Designing a minibinder against a Persephonella DUF86 protein

A tryptophan sits in a mostly helical patch of the target, a DUF86 domain-containing protein from an unclassified Persephonella, with a phenylalanine next to it and several arginines nearby. Every structure and binding outcome here is computed, not measured.

Target sequence: MNTQTIQKRFNQYVDEEERDLQILKEDIKALKQFYPFEPDTIEKFLTDKEYLRILDQITYRFMKFQDTLARLIRYYLLLKGENVENMAVIDMINLAEKLGISINENLWFEMRALRNSLSHEYSNDYGQIAEALNRLIGFVEIFEKIIKEVKK

Starting minibinder, 91 residues: MTSAQILYNFRNAAYSYAEDKQAIVDSGDEDDEELLDNPKVSFQDVIYLKKKAAKDKEDPNLGKKVDDLFDILIFLVQSGQFQEAMKFFSQ

Predicted starting complex, target first:
Amino acid sequence: MNTQTIQKRFNQYVDEEERDLQILKEDIKALKQFYPFEPDTIEKFLTDKEYLRILDQITYRFMKFQDTLARLIRYYLLLKGENVENMAVIDMINLAEKLGISINENLWFEMRALRNSLSHEYSNDYGQIAEALNRLIGFVEIFEKIIKEVKK
Amino acid sequence: MTSAQILYNFRNAAYSYAEDKQAIVDSGDEDDEELLDNPKVSFQDVIYLKKKAAKDKEDPNLGKKVDDLFDILIFLVQSGQFQEAMKFFSQ
């Protein structure tokens, strides 16, 4: 096992996750006065260029965090001596949960579903979008916790 | 996970797999390790949920329903119809 390479990639993924999460938190803070989000709030966001830009960035950063999350957890587990190089992501998620990381398969599939709800938009169901954004705020705390846990 | 959650998560994973395949075509970047790895992750989710549906005790028909959806996904993806797959599974 090439520990130096594993450590370098782990540090890279931590840096990527921290950057994406910081941007996500700033964008959420910018919209906080409208929380909890409702359908008319979503209509406002989609029709005001400044709010649309913020909503688009929230969606993008949420997606980016998820794309890197599996790699972050895998390299954390590799540093802990777990044999996870070729393990399927969902099996690795279940292992991380057993080892005390605040992630599980329900959260994994929920965040993947929220990503799809926010990326579009094949419909104008503003209620569905509002619900996804309200739930996304709860994931910010989960993401912060995971980052702290893997950096221990 | 309920039968409804399994089906919902399967459709979302199928959508993501098609989307990840389309993103590779749109990019053309053969050296983007993350981009090339994304459909591997989404496909692992598809396979996991298909197996979970086959073992589901709540709805004895869930396994067949998901198998039929899986066949549709594979047909569309293997024929390069990624956008069609995304549209089908976004509903």
């Amino acid at each position: 096992m090439n520990t130096q390479t594993i450590q370098k990639r782990f540090n890279q993924y931590v840096d990527e996750e921290e950057r994406d999460l910081q941007i996500l938190k700033e964008d959420i803070k910018a919209l906080k006065q409208f929380y909890p989000f409702e359908p008319d709030t979503i209509e406002k966001f989609l029709t005001d260029k400044e709010y649309l830009r913020i909503l688009d960035q929230i969606t993008y950063r949420f997606m980016k965090f998820q794309d890197t999350l599996a790699r972050l957890i895998r390299y954390y587990l590799l540093l802990k001596g777990e044999n996870v190089e070729n393990m399927a992501v969902i099996d690795m998620i279940n292992l991380a949960e057993k080892l005390g990381i605040s992630i599980n398969e329900n959260l994994w599939f929920e965040m993947r579903a929220l990503r799809n709800s926010l990326s579009h938009e094949y419909s104008n169901d503003y209620g569905q979008i509002a619900e996804a954004l309200n739930r996304l705020i709860g994931f910010v705390e989960i993401f912060e916790k995971i980052i702290k846990e893997v950096k221990k | 996970m309920t039968s409804a959650q399994i089906l919902y998560n399967f459709r979302n994973a199928a959508y993501s797999y098609a989307e990840d395949k389309q993103a590779i075509v749109d990019s053309g970047d053969e050296d983007d390790e993350e981009l090339l790895d994304n459909p591997k992750v989404s496909f692992q989710d598809v396979i996991y949920l298909k197996k979970k549906a086959a073992k589901d005790k709540e709805d004895p028909n869930l396994g067949k329903k998901v198998d039929d959806l899986f066949d549709i996904l594979i047909f569309l993806v293997q024929s390069g119809q990624f956008q069609e797959a995304m549209k089908f599974f976004s509903q």

The site runs from the target's W108 and F109 toward E105, A88, V89 and I90 on one side, and toward R112, A113 and N116 on the other. The binder meets it mainly with its first two helices. All mutations are in the binder, and each mutant is compared with the reference, the best design so far.

1. Is the N9K, D45S, K52Q mutant predicted to bind more tightly than the starting design? No, far less tightly. In the reference, N9 on helix 1 and D45 on helix 2 lie against the target's F109, D45 hydrogen-bonds to target W108, and K52 forms a salt bridge with target E105. Serine is shorter than aspartate and glutamine lacks lysine's charge, so several links may weaken together. The model cannot place the mutant reliably, and the starting design remains the reference.

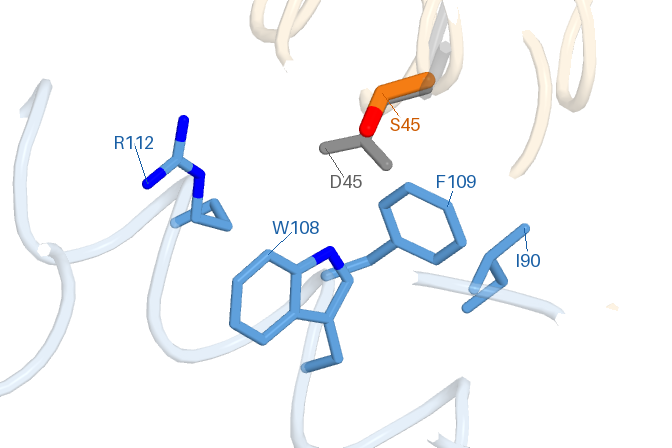
D45S is overlaid on the reference pose near target W108, F109 and R112, with the old side chain gray, the new one orange and target residues blue. Dashes in these pictures mark polar contacts in a single prediction; the text follows the consensus of the predictions, so the two can differ.

2. Is it true that M1S, S42R and Y48L would leave predicted binding unaffected? No, it would drop sharply. M1, at the binder's tip, rests on target E105 and F109. Y48 on helix 2 covers target I90, E105 and F109 and hydrogen-bonds to E105, a bond leucine cannot make. S42 only grazes target R112, where a second arginine could be repelled. No dependable pose emerges to separate these possibilities.

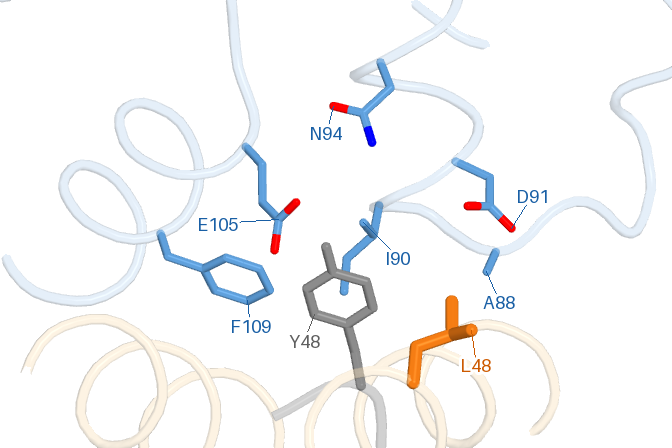
Y48L is shown with target I90, E105 and F109.

3. If Y15M and D37V are introduced, does predicted binding go down? Yes, it drops. Methionine lies against target N116 as the tyrosine does, position 37 still just brushes target R71, and binder S16 even gains a hydrogen bond to target R112. These contacts do not explain the loss, though removing a negative charge near an arginine may contribute.

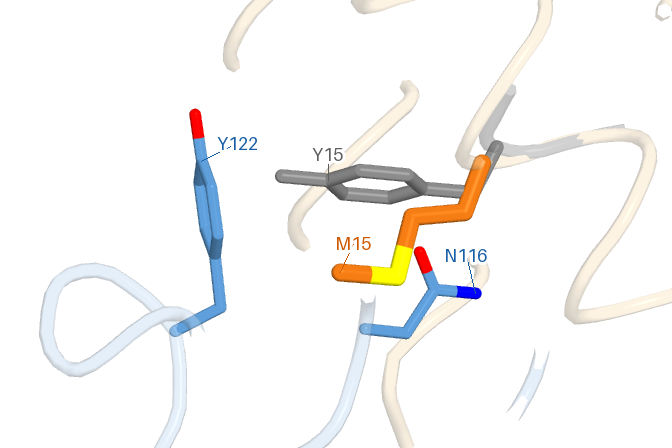
Y15M is shown with target N116 and Y122.

4. Does the model have the Y15F, Q44L mutant binding more tightly than the reference? No, much less tightly. Y15, which leans on target N116, loses only its hydroxyl. Q44 on helix 2 sits against target A88 and hydrogen-bonds to the backbone of V89. Leucine's side chain cannot satisfy a backbone polar group, which is a plausible cause, although the mutant's placement is too uncertain to confirm it.

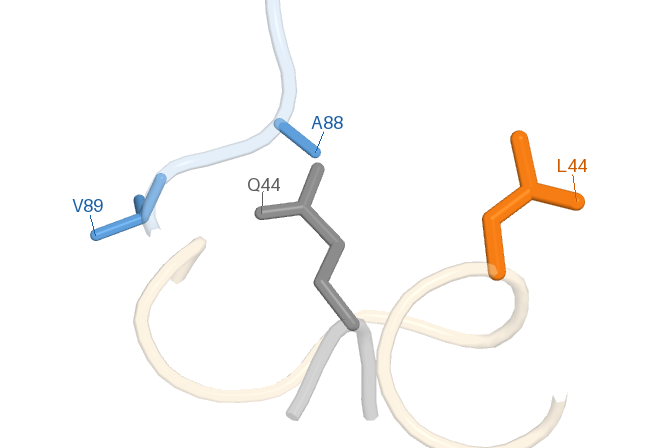
Q44L is overlaid on the reference pose beside target A88 and V89.

5. Would N38V and Y48R leave computed binding as it is? No, it would fall steeply. N38 has only a glancing contact with target D67 and R71, whereas Y48 is well embedded. Arginine might pair with target E105, but it probably replaces the ring poorly against I90 and F109. The model settles on no convincing complex.

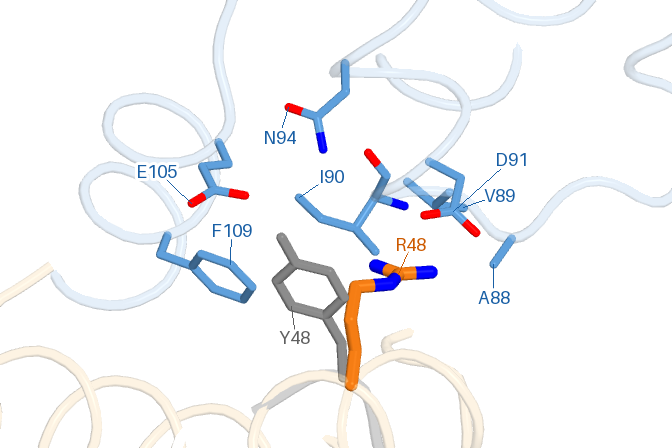
Y48R is overlaid on the reference pose among target I90, E105 and F109.

6. With Y15W, D20E and V41Q, is binding expected to go down? Yes, it falls. Much is gained: W15 reaches target H120 as well as N116, E20 forms a salt bridge with target R112, Q41 touches target W108 as well as V89, and binder S42 hydrogen-bonds to R112. But binder E34 loses its packing and salt bridge with target R71, and D45 loses its hydrogen bond to W108. A longer, polar residue at 41 may disturb how helix 2 sits.

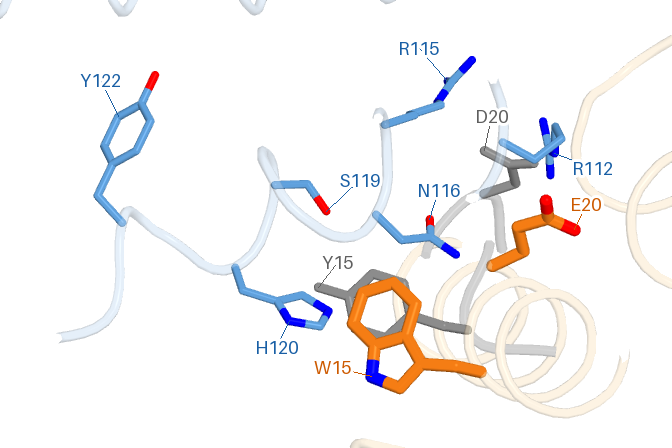
Y15W and D20E are shown with target R112, N116 and H120.

7. Is the N9E, V41A, D59N mutant predicted to hold the target more tightly? No, far more weakly. E9 puts a charge where asparagine meets the ring of target F109, and A41 shrinks the side chain that covers target V89. D59, in a loop, has no lasting target contact. The first two are the likelier causes, but there is no trustworthy pose to check.

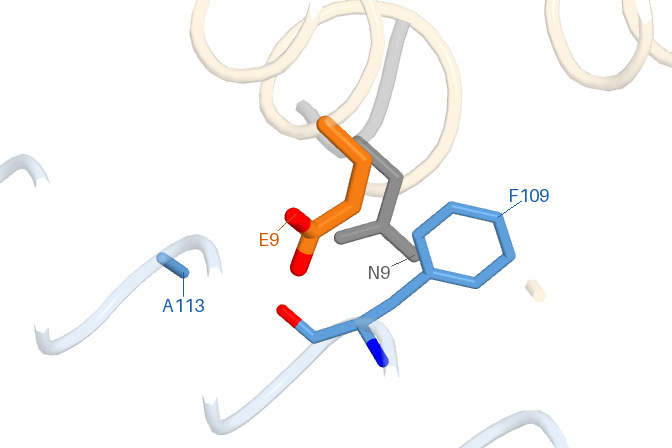
N9E is shown with target F109 and A113.

8. Is it true that T2S, S42A and Q44E would make no difference to predicted binding? No, it would rise. Position 2 makes no stable contact, A42 skims target R112 as serine does, and E44 keeps both the contact with target A88 and the hydrogen bond to the V89 backbone. Glutamate can accept a bond from a backbone NH much as glutamine can, but unchanged contacts do not explain the gain. This mutant becomes the reference.

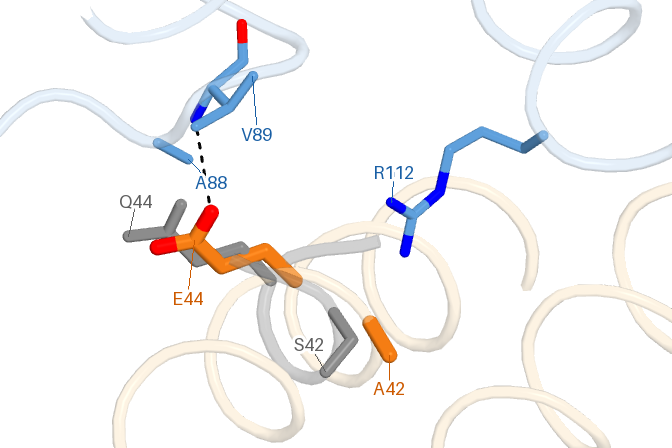
Q44E and S42A are shown with target A88, V89 and R112.

9. If E19K and A42L are added, does modelled binding go down? Yes, a long way. E19 on helix 1 barely reaches target N116, S119 and H120, while K19 hydrogen-bonds to S119. L42 now presses on target R112. Yet binder E44 loses its hydrogen bond to the target's V89 backbone. Extra bulk at 42 may shift helix 2, or an added positive charge may suit this arginine-rich surface poorly.

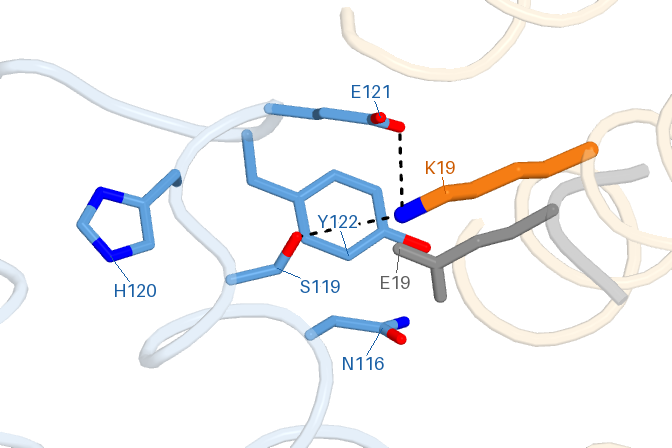
E19K is shown with target N116, S119 and H120.

10. Is the E34D, D45S, K52L mutant computed to bind more tightly than the reference? No, far less tightly. The binder adopts a different pose. D34 has no regular contact, whereas E34 sits near the like charge of target D67. D45 in the reference engages target W108 and F109 and now also forms a salt bridge with R112, but S45 meets target Y60 and D67 instead. L52 trades the salt bridge with target E105 for contact with target D56. The lost charge pairs probably help hold the original pose.

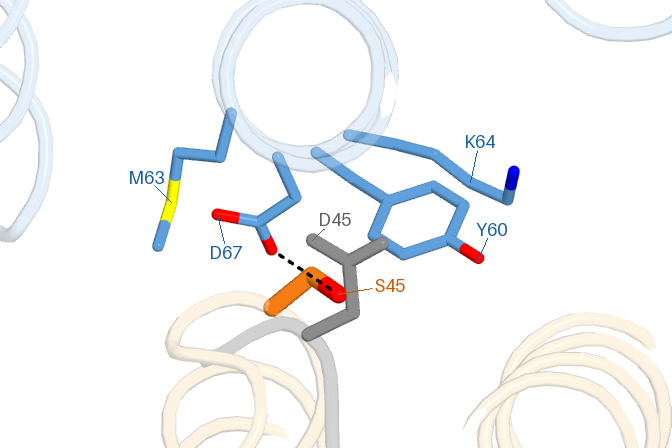
D45S is shown near target Y60 and D67, with the reference binder overlaid on the mutant's pose.

11. Would N12Q and E30P leave predicted binding untouched? No, it would improve. On helix 1, Q12 keeps the contact with target A113 and the backbone hydrogen bond to N116, and adds a further bond to N116, one seen in the starting design but absent from the reference. The longer amide may reach more easily. P30 lies in a loop with no steady target contact, and binder S90 gains contact with target H120. Both mutations carry forward, with the credit undivided.

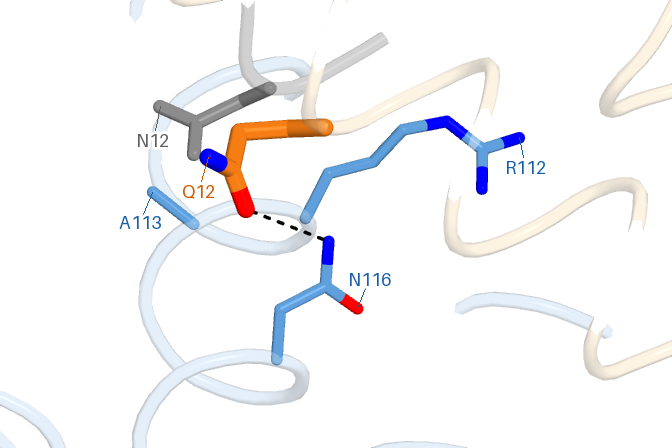
N12Q is shown with target R112, A113 and N116.

12. With A13S, D45S and Y48F, does expected binding go down? Yes, greatly. The binder again changes pose. Position 13 goes from grazing target R112 to hydrogen-bonding with target Y60, and S45 meets target Y60, K64 and D67. F48 leaves target I90, E105 and F109 for T59, Y60 and M63. D45S is common to both displaced mutants, which suggests that the aspartate helps fix the binder's position.

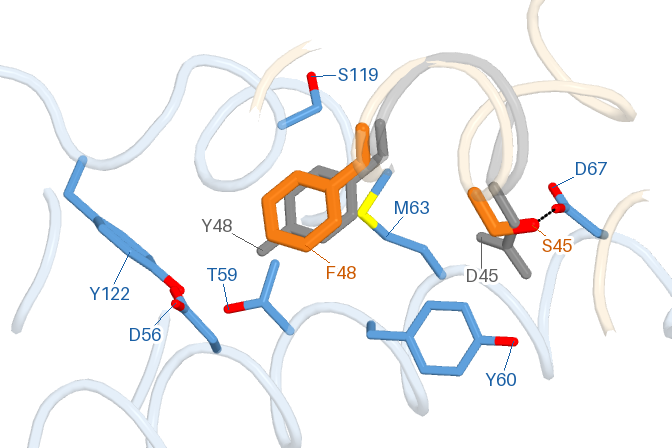
Y48F and D45S are shown near target Y60, M63 and D67, with the reference binder overlaid on the mutant's pose.

13. Is the S16E, D45N, Y48F mutant predicted to bind more tightly? No, much less tightly. N45 keeps the contacts with target W108 and F109 but loses the salt bridge with R112. F48 keeps its packing but cannot hydrogen-bond to target E105. E16 swaps serine's hydrogen bonds to target R112 and N116 for a salt bridge with R112. Binder K52 regains its bridge to E105, while M1 loses touch with E105 and Y15 with N116. Similar shapes seem insufficient without the original polar groups.

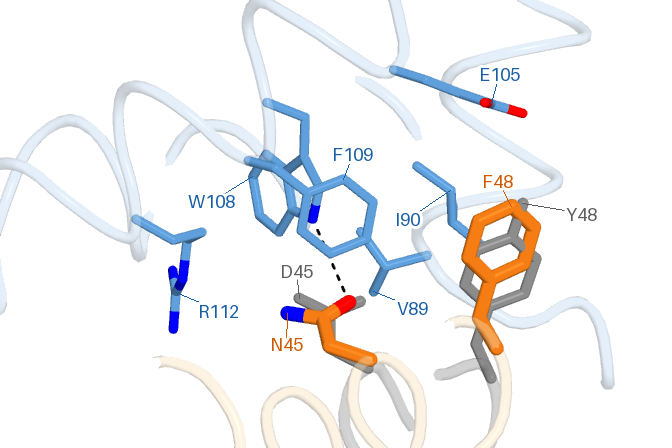
D45N and Y48F are shown with target E105, W108, F109 and R112.

14. Is it true that V41F and L49Y would leave modelled binding unchanged? No, it would drop heavily. Both sit on helix 2, V41 against target A70 and V89, and L49 against target F109. Aromatic rings may be too large for these spaces, though the model offers no reliable placement to show it.

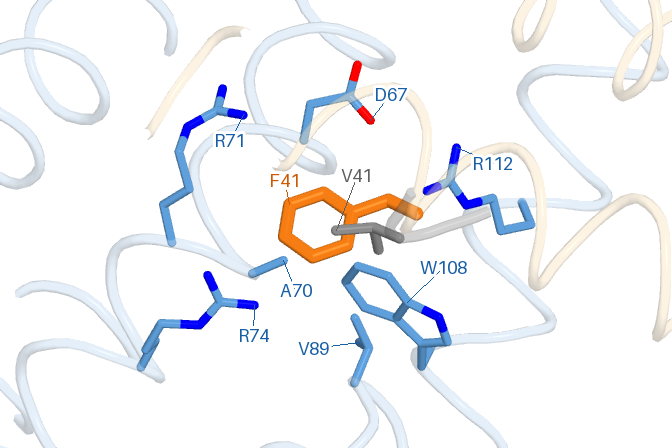
V41F is shown among target A70, V89 and W108.

15. If P39A and N61D are introduced, does predicted binding go down? No, it goes up. Neither position contacts the target consistently, before or after. Binder D20 moves away from the like charge of target D67, but K40 approaches that of target R74, so contacts explain little. Replacing a proline within helix 2 may steady that helix, although N61D on helix 3 could also contribute. Both are kept.

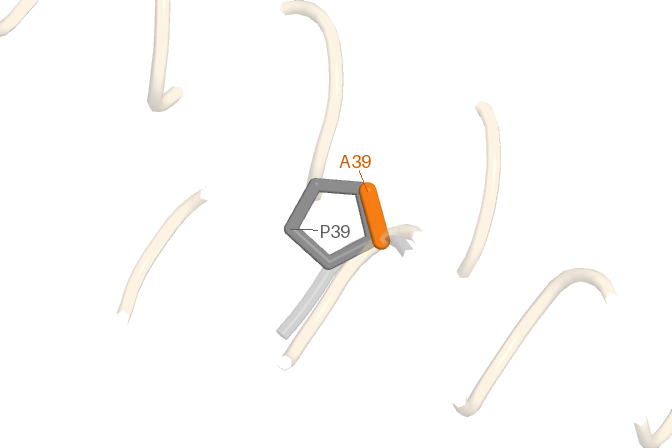
P39A is shown with no target residue close enough to draw.

The best design is mutant 15, carrying T2S, N12Q, E30P, P39A, S42A, Q44E and N61D. It is predicted to bind far better than the starting design, with a confidently modelled interface.

Its sequence: MSSAQILYNFRQAAYSYAEDKQAIVDSGDPDDEELLDNAKVAFEDVIYLKKKAAKDKEDPDLGKKVDDLFDILIFLVQSGQFQEAMKFFSQ

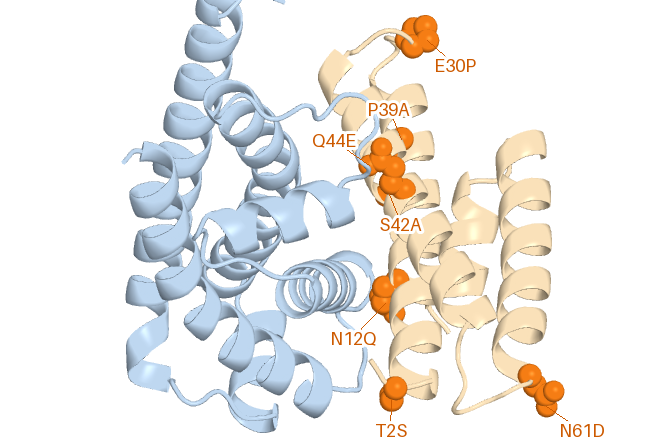
The whole complex is shown with the target pale blue, the binder pale orange and side chains that differ from the start as orange spheres.

Because mutations come in groups, each positional preference is an inference. On helix 2, the predictions favor aspartate at 45 for the target's W108, F109 and R112, and tyrosine at 48 to cover I90 and F109 while bonding to E105. They also favor modest hydrophobic residues at 41 and 49, a small one at 42, a hydrogen-bond acceptor at 44 for the target's V89 backbone, and lysine at 52 for E105. On helix 1, they favor asparagine at 9 against target F109, with glutamine at 12, tyrosine at 15 and serine at 16 around target N116. They argue against removing the charge at 45 or the hydroxyl at 48, enlarging 41, 42 or 49, and trading established hydrogen bonds for extra contacts elsewhere.